Side-chain edits to a minibinder for a DUF2505 domain-containing protein

A phenylalanine on one helix of the target, a DUF2505 domain-containing protein from Gammaproteobacteria, lay between two helices of a 90-residue minibinder. All structures and binding effects described here were computed, and none was measured.

Target sequence: MKFETRVTWEAPLARVLAMITSRAYVEQRLARMDYESFAVLDCQDEADRFAITTRVLGRPSVKLPALAQKFVKTDQPIEIEQTDSWSRDTAAGTLRIVNKSVSVLSISATMKLTEATGITTNTLTWTVECSVPLVGGKLAEMIADDIRAKAAQNELVSRQILADAF

Starting binder: DEEEEDFLELLRDLAELVRELAEAAKGADGSEKRFVQPFAEIMLEYIKAMRARAKKESGDEAKKRSRRYRKALRALLFLFAFGPEFMATQ

Here is the predicted structure of the unmutated complex.
């Protein structure tokens, strides 16, 4: 399933790009989320290229029956890795989200910054695929809907970080 | 085998839990209704299909398909228990 989301800032592209291609921005975003913990696993900050891999630990929100614990351990946090990569010359990038416990799920996006009328826009083109038999397409659509529903809050957080520290 | 028996028992118990959560979500607003209710309905559809197959299928093809579905169910249980905790883009 492919779909598009957008994030906007009332700021020049160069300022937004400088923020997005910084370790400090990524750390500030994660610190404002309700994760158990997070870590930067790798960061490559070169003249043109910025690439960063993070890991977050989340806690279960639903109690499963005791027998489910033979298949899924809910007393331990979930590990989610995200790798972002940007080219500063093209203001284009990619992201990939990996949950090793949920290998049937593939989440990635391409990203492109553009500027018009004093507004910078990041356009994300998402690809969500789920290989679960019978219901994988419905699950991919539901995950896409969740990504869209969270986009407004993520935009607000990003705008706050830009105003406060960039 | 013993793992297959545990899997069938899990499907029964999970179907009951998912029905309870779907019923509770019908009265909810906002993000809980947008995610939990439709996810619970998808889970019930999947569980029903797996229970029906377990009653009908036998032999090696059924075992290969059942193993694939057990893997898928583990992934679904993970998503169900932890919710849609995906990192948003920057």
């Amino acid at each position: 399933m492919k779909f598009e989301t957008r994030v906007t800032w009332e700021a020049p592209l160069a300022r937004v790009l400088a923020m997005i291609t910084s370790r400090a921005y990524v750390e500030q975003r994660l610190a404002r989320m309700d994760y158990e913990s997070f870590a930067v696993l790798d960061c490559q900050d070169e003249a043109d290229r910025f690439a960063i891999t993070t890991r977050v630990l989340g806690r279960p929100s639903v109690k499963l029956p005791a027998l489910a614990q033979k298949f899924v351990k809910t007393d331990q946090p979930i590990e989610i890795e995200q790798t972002d990569s940007w080219s500063r010359d093209t203001a284009a990038g990619t992201l990939r989200i990996v949950n090793k416990s949920v290998s049937v799920l593939s989440i990635s996006a391409t990203m492109k910054l553009t500027e018009a009328t004093g507004i910078t826009t990041n356009t994300l083109t998402w690809t969500v695929e789920c290989s679960v038999p019978l219901v994988g397409g419905k699950l991919a659509e539901m995950i896409a809907d969740d990504i869209r529903a969270k986009a407004a809050q993520n935009e607000l957080v990003s705008r706050q970080i830009l105003a406060d520290a960039f | 085998d013993e793992e297959e028996e545990d899997f069938l028992e899990l499907l029964r118990d999970l179907a009951e839990l998912v029905r309870e959560l779907a019923e509770a979500a019908k009265g909810a607003d906002g993000s809980e209704k947008r995610f939990v209710q439709p996810f619970a309905e998808i889970m019930l559809e999947y569980i029903k299909a797996m229970r029906a197959r377990a009653k009908k299928e036998s032999g090696d093809e059924a075992k290969k398909r059942s193993r694939r579905y057990r893997k898928a169910l583990r992934a679904l249980l993970f998503l169900f228990a932890f919710g849609p905790e995906f990192m948003a883009t920057q």

That residue, target Phe71, met binder Leu10 from helix 1 and Arg74 from helix 3. The binder's helix 2 covered target Val135, Leu139 and Met142, while its tail reached target Arg29 and Trp126. Each mutant was built on the best design so far, called the baseline, and compared with it. All edits were made in the binder.

Y69E replaced a helix 3 tyrosine that rested on target Pro133. Carrying it, the binder was predicted to bind about as well as the baseline. The glutamate found no steady partner, suggesting that the ring's contact had been dispensable in this design.

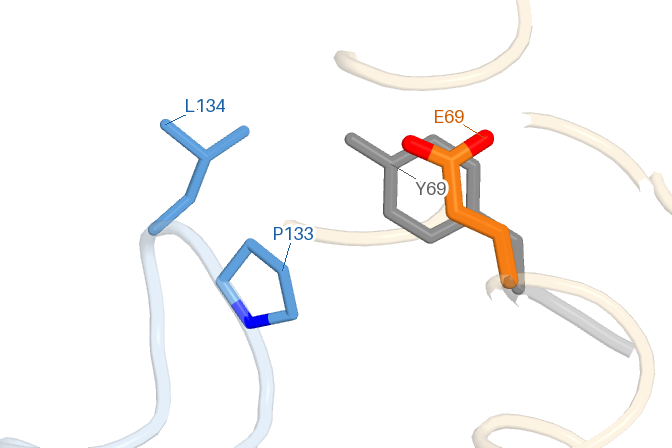
Y69E near target Pro133 and Leu134, with the old side chain gray, the new one orange and target residues blue. The close-ups each come from a single predicted structure, whose polar contacts are dashed; the description keeps to bonds found in a majority of the models.

D6W/R34L/F82V changed Asp6 in helix 1, which had no steady contact, Arg34 in helix 2, which grazed target Ala149, and Phe82 in helix 3, which lay against target Arg59, Pro60, Ile78 and their neighbors. The combination weakened the predicted interaction. Trp6 reached target Phe71, Leu34 had no partner, and Val82 kept only target Ile78. Losing the broad ring may have been costly, but no edit was tested alone.

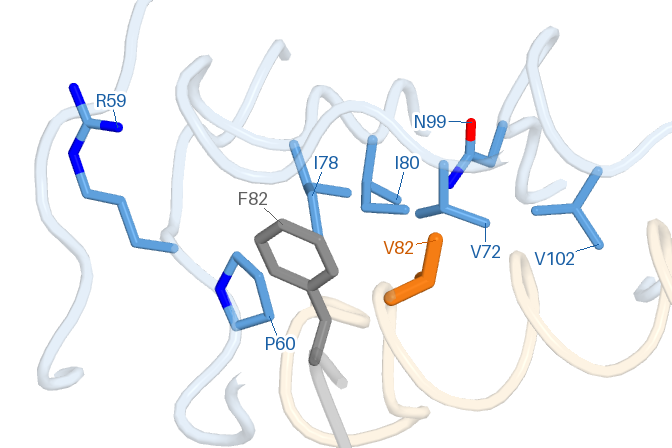
F82V with target Arg59, Pro60, Ile78 and Ile80.

F39Y added a hydroxyl to a helix 2 ring that sat on target Leu139 and Met142. Compared with the baseline, it produced looser predicted binding. The complex could not be modelled reliably, so the explanation is tentative: a hydroxyl may be hard to bury among nonpolar side chains.

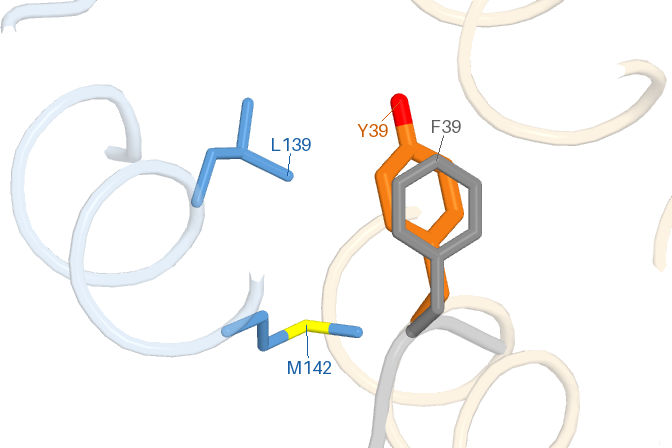
F39Y beside target Leu139 and Met142.

L21A shortened a helix 1 leucine with no steady target contact. With this edit, the binder was essentially unchanged in computed binding. The alanine only brushed target Val62, so side-chain size apparently mattered little here.

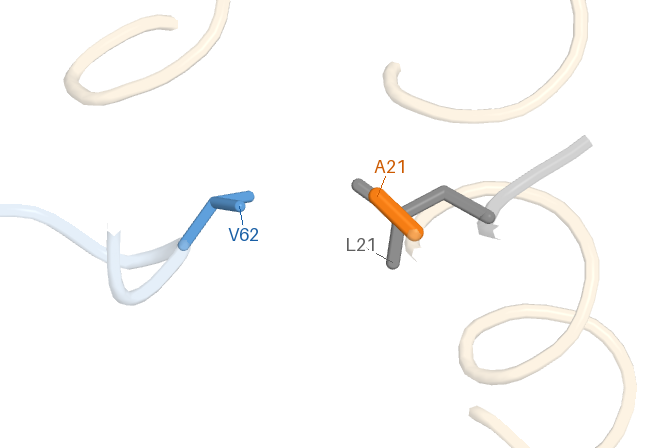
L21A near target Val62.

F35Y put a hydroxyl on another helix 2 ring touching target Met142. It left the predicted interaction much as it was. Tyr35 of the binder kept that contact, perhaps because this position, unlike 39, had room for a polar tip.

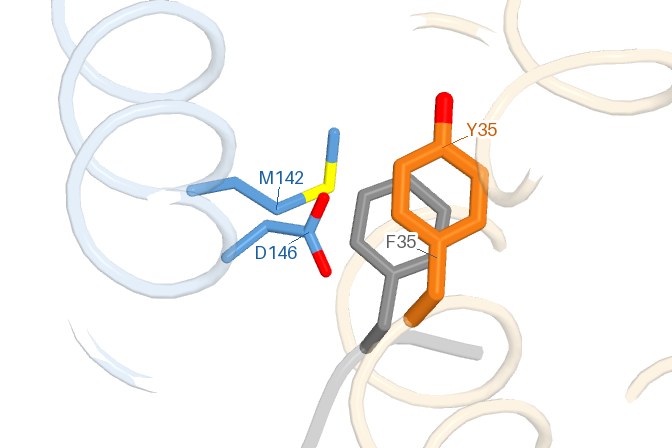
F35Y with target Met142 and Asp146.

P84N replaced a proline late in helix 3 that touched target Asp146 and hydrogen-bonded through its backbone to target Lys150. It produced equivalent modelled binding. Asn84 kept that bond and added one to target Ser61, but the Asp146 contact went, and binder Thr89 left target Trp126. Gains and losses may have cancelled.

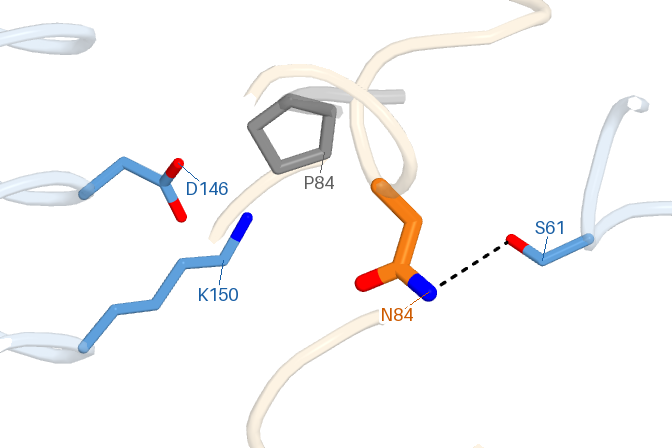
P84N among target Ser61, Asp146 and Lys150.

L79V shortened a helix 3 side chain that leaned on target Val102. Carrying L79V, the binder improved in predicted binding, and this mutant became the baseline. Val79 lay against target Leu139 and Ile143 instead, while binder Ala75 gained target Val104 and binder Ala72 moved from target Val132 to Pro133. The compact, branched side chain probably let helix 3 settle better into this hydrophobic surface.

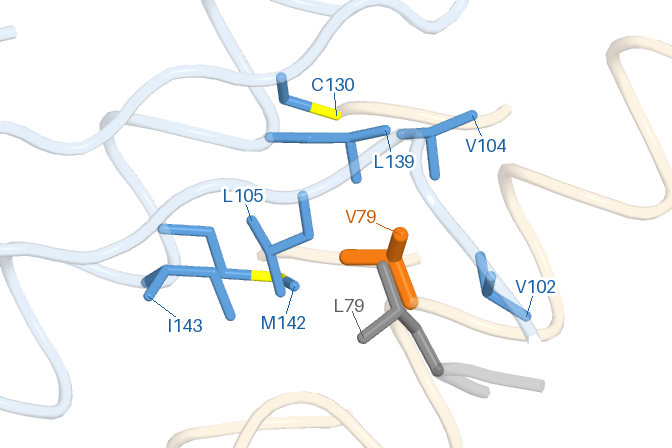
L79V among target Val102, Val104, Leu139 and Ile143.

R70K/A81L/E85S altered three helix 3 residues. Arg70 grazed target Phe71, Ala81 touched target Leu64 and shared a backbone hydrogen bond with Ser61, and Glu85 lay along target Gly58 and Arg59 while bonding to Ser61. Together the edits weakened the computed interaction. Lys70 had no steady contact, Leu81 added target Val72, and Ser85 bonded to the backbone of target Arg59. Binder Ala49 and Ala72 also lost target Leu134 and Pro133, suggesting a shift that could not be assigned to one edit.

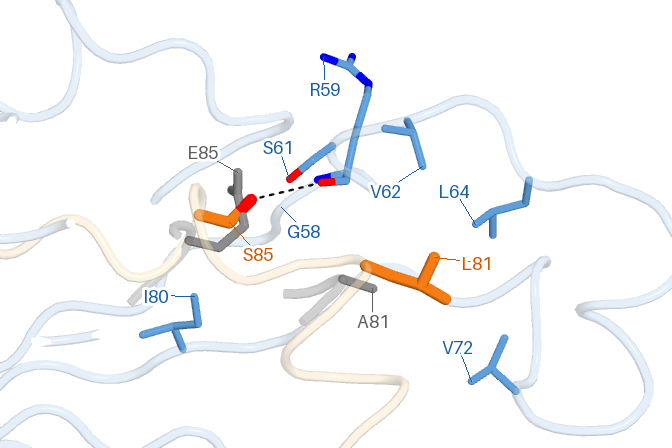
A81L and E85S with target Arg59, Ser61, Leu64 and Val72.

Y69F removed the hydroxyl from binder Tyr69, which in this baseline only skimmed target Leu134. It produced looser predicted binding. Phe69 had no steady contact, and binder Ala49 and Ala72 again lost their partners. Since glutamate had been tolerated in the earlier baseline, this position may prefer a polar group, though its own contacts did not explain the result.

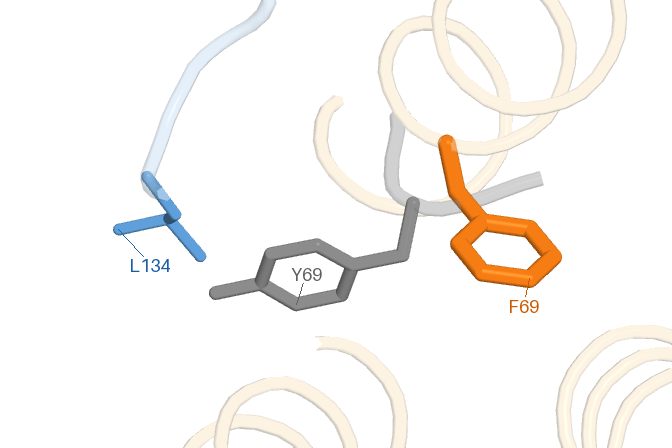
Y69F near target Leu134.

F86I replaced a ring in the binder's tail that nestled among target Ile78, Ile80, Ile97, Asn99, Leu105 and Ile107. The mutant was about level with the baseline in predicted binding. Ile86 retained only Leu105, while binder Thr89 gained target Met33. The contacts did not explain why so much packing could be given up.

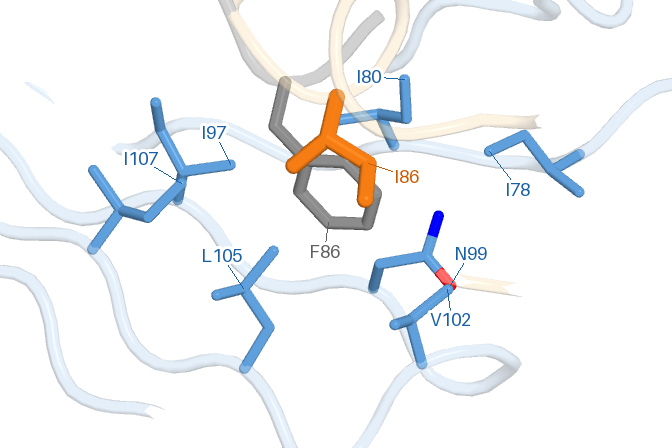
F86I with target Ile78, Ile80, Ile97, Leu105 and Ile107.

R70E reversed the charge of the helix 3 arginine that grazed target Phe71. It weakened the modelled interaction. Glu70 had no steady partner, and binder Ala49, Ala72 and Leu73 lost their contacts. The lysine mutant had fared similarly, albeit with other edits, so arginine may have helped to hold the pose through more than charge.

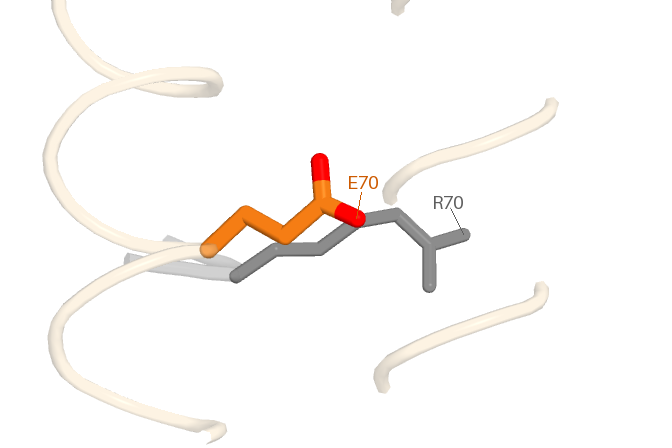
R70E, with the old binder laid onto the new pose and no target residue close enough to be drawn.

L10M exchanged the helix 1 leucine on target Phe71 for a longer, more flexible side chain. It produced far looser predicted binding. Met10 still touched the ring, and binder Leu14 and Leu17 joined it, but binder Leu73 lost it and the contacts with target Pro133 and Leu134 went. Leucine's branched shape may have seated the helices better, although these changes did not account for the size of the drop.

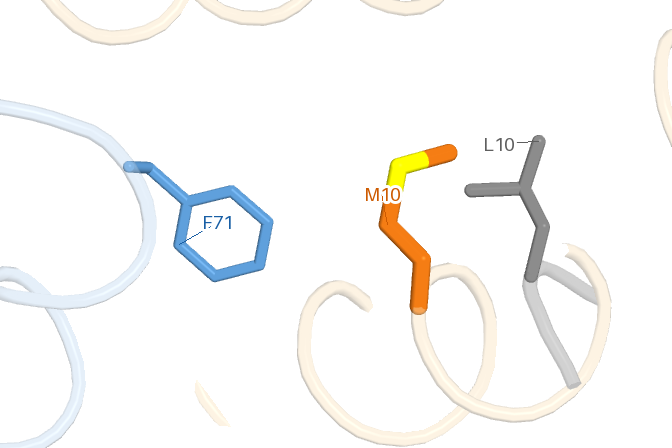
L10M against target Phe71.

Q90E placed a negative charge on the binder's terminal side chain, which had rested on target Leu124. Carrying it, the binder was greatly impaired in computed binding. Glu90 formed a hydrogen bond with target Tyr25 and a salt bridge with target Arg29, but left Leu124, and the Pro133 and Leu134 contacts disappeared. The new bonds may not have repaid the cost of stripping water from a carboxylate.

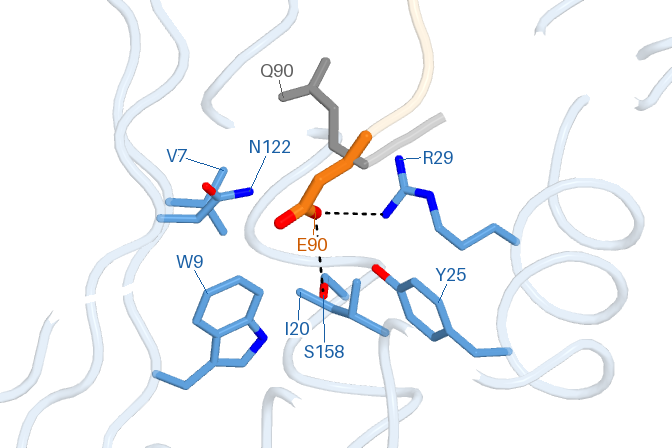
Q90E with target Tyr25 and Arg29.

A24Q/Y46F/E85S touched all three helices. Ala24 had no steady contact, Tyr46 lay on target Leu134 and Val135, and Glu85 ran along target Gly58, Arg59 and Ser61. The set strengthened the predicted interaction and became the baseline. Gln24 hydrogen-bonded to the backbone of target Lys63, Phe46 kept both nonpolar partners, and Ser85 made hydrogen bonds with target Tyr35, Arg59 and Ser61. Neutral polar groups plausibly suited the exposed loop backbone, but E85S had also appeared in a weaker mutant, and no edit could be credited alone.

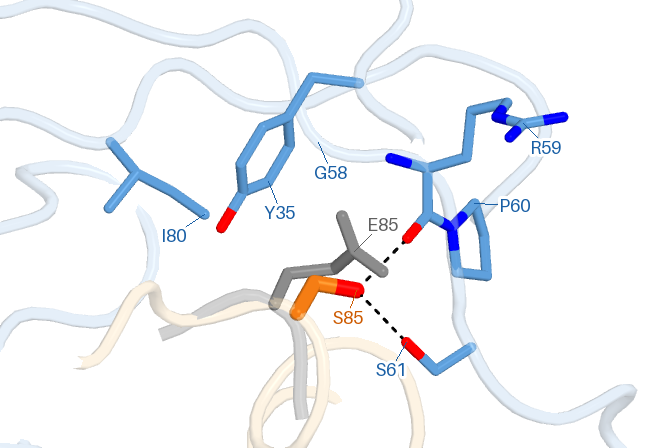
E85S with target Tyr35, Arg59 and Ser61.

E32R/L73I/F82Y changed Glu32 in helix 2, which brushed target Val62, and two helix 3 residues: Leu73, on target Phe71, and Phe82, on target Arg59, Pro60, Thr74 and Ile78. It produced equivalent predicted binding. Arg32 had no steady partner, Ile73 stayed on Phe71, and Tyr82 kept the ring's contacts while bonding to the backbone of target Gln76. The largely preserved packing may explain the tolerance.

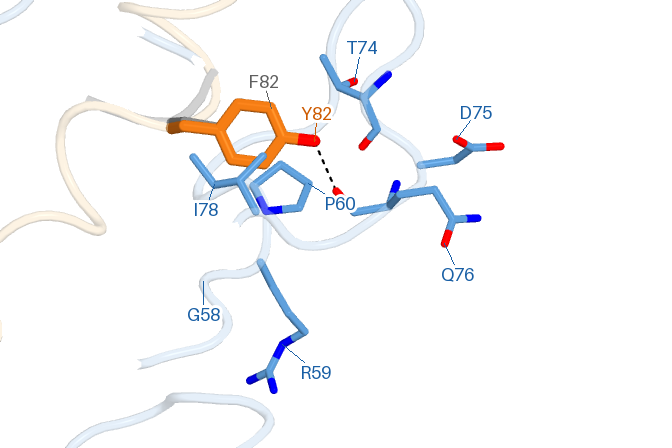
F82Y with target Arg59, Pro60, Thr74, Gln76 and Ile78.

P84A removed the helix 3 proline, which now touched target Ser61 and bonded through its backbone to target Lys150. With P84A, the binder improved in predicted binding and became the baseline. Ala84 lay on target Pro60 and formed backbone hydrogen bonds with Ser61, while binder Ala81 gained target Ile78 and binder Phe82 gained Ile80. Replacing proline frees a backbone NH, but asparagine had done that without benefit in an earlier baseline, so alanine's small size probably mattered too.

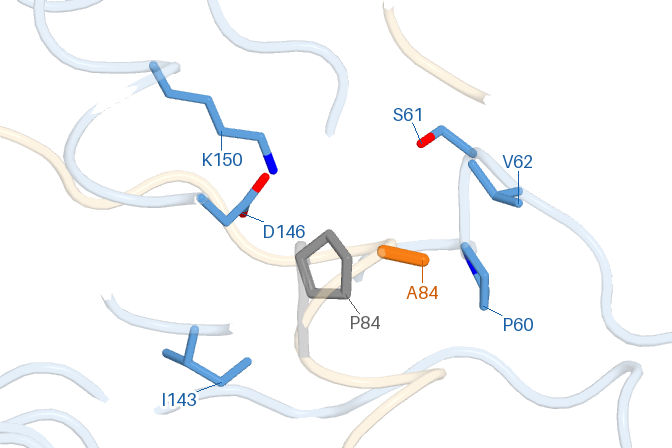
P84A with target Pro60, Ser61 and Lys150.

The best design overall carried A24Q/Y46F/L79V/P84A/E85S. It was predicted to bind far better than the starting binder, with a confidently modelled interface.

Final binder: DEEEEDFLELLRDLAELVRELAEQAKGADGSEKRFVQPFAEIMLEFIKAMRARAKKESGDEAKKRSRRYRKALRALLFVFAFGASFMATQ

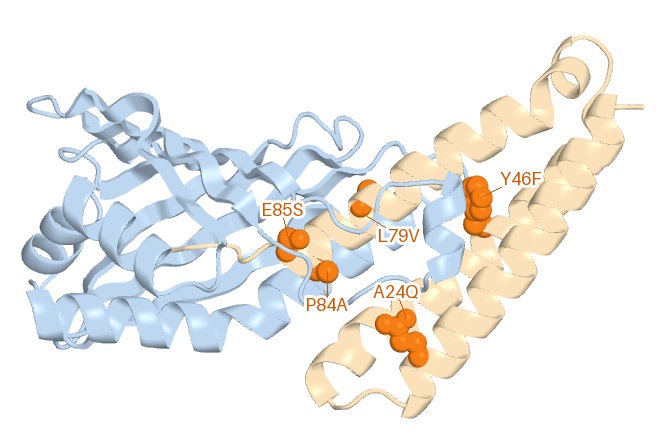
The whole final complex, with the target pale blue, the binder pale orange and side chains that differ from the start as orange spheres.

For this target, the predictions favored nonpolar side chains of a particular shape. Target Phe71 was best served by binder Leu10, with Leu73 and Leu77 alongside. The patch formed by target Val135, Leu139, Met142 and Ile143 suited binder Phe39, Ile42, Phe46 and a compact Val79. Binder Ala49 and Ala72 covered target Leu134 and Pro133, contacts that were repeatedly missing from weaker mutants. Binder Phe82 and Phe86 lay on the strands around target Ile80 and Ile97, although isoleucine was tolerated at 86.

Along the target loop from Arg59 to Lys63, the predictions favored alanine at binder position 84 and, as part of a group of edits, neutral polar Gln24 and Ser85. They argued against methionine at binder position 10, tyrosine at 39, phenylalanine at 69, and glutamate at 70 or 90, even where it could form a salt bridge.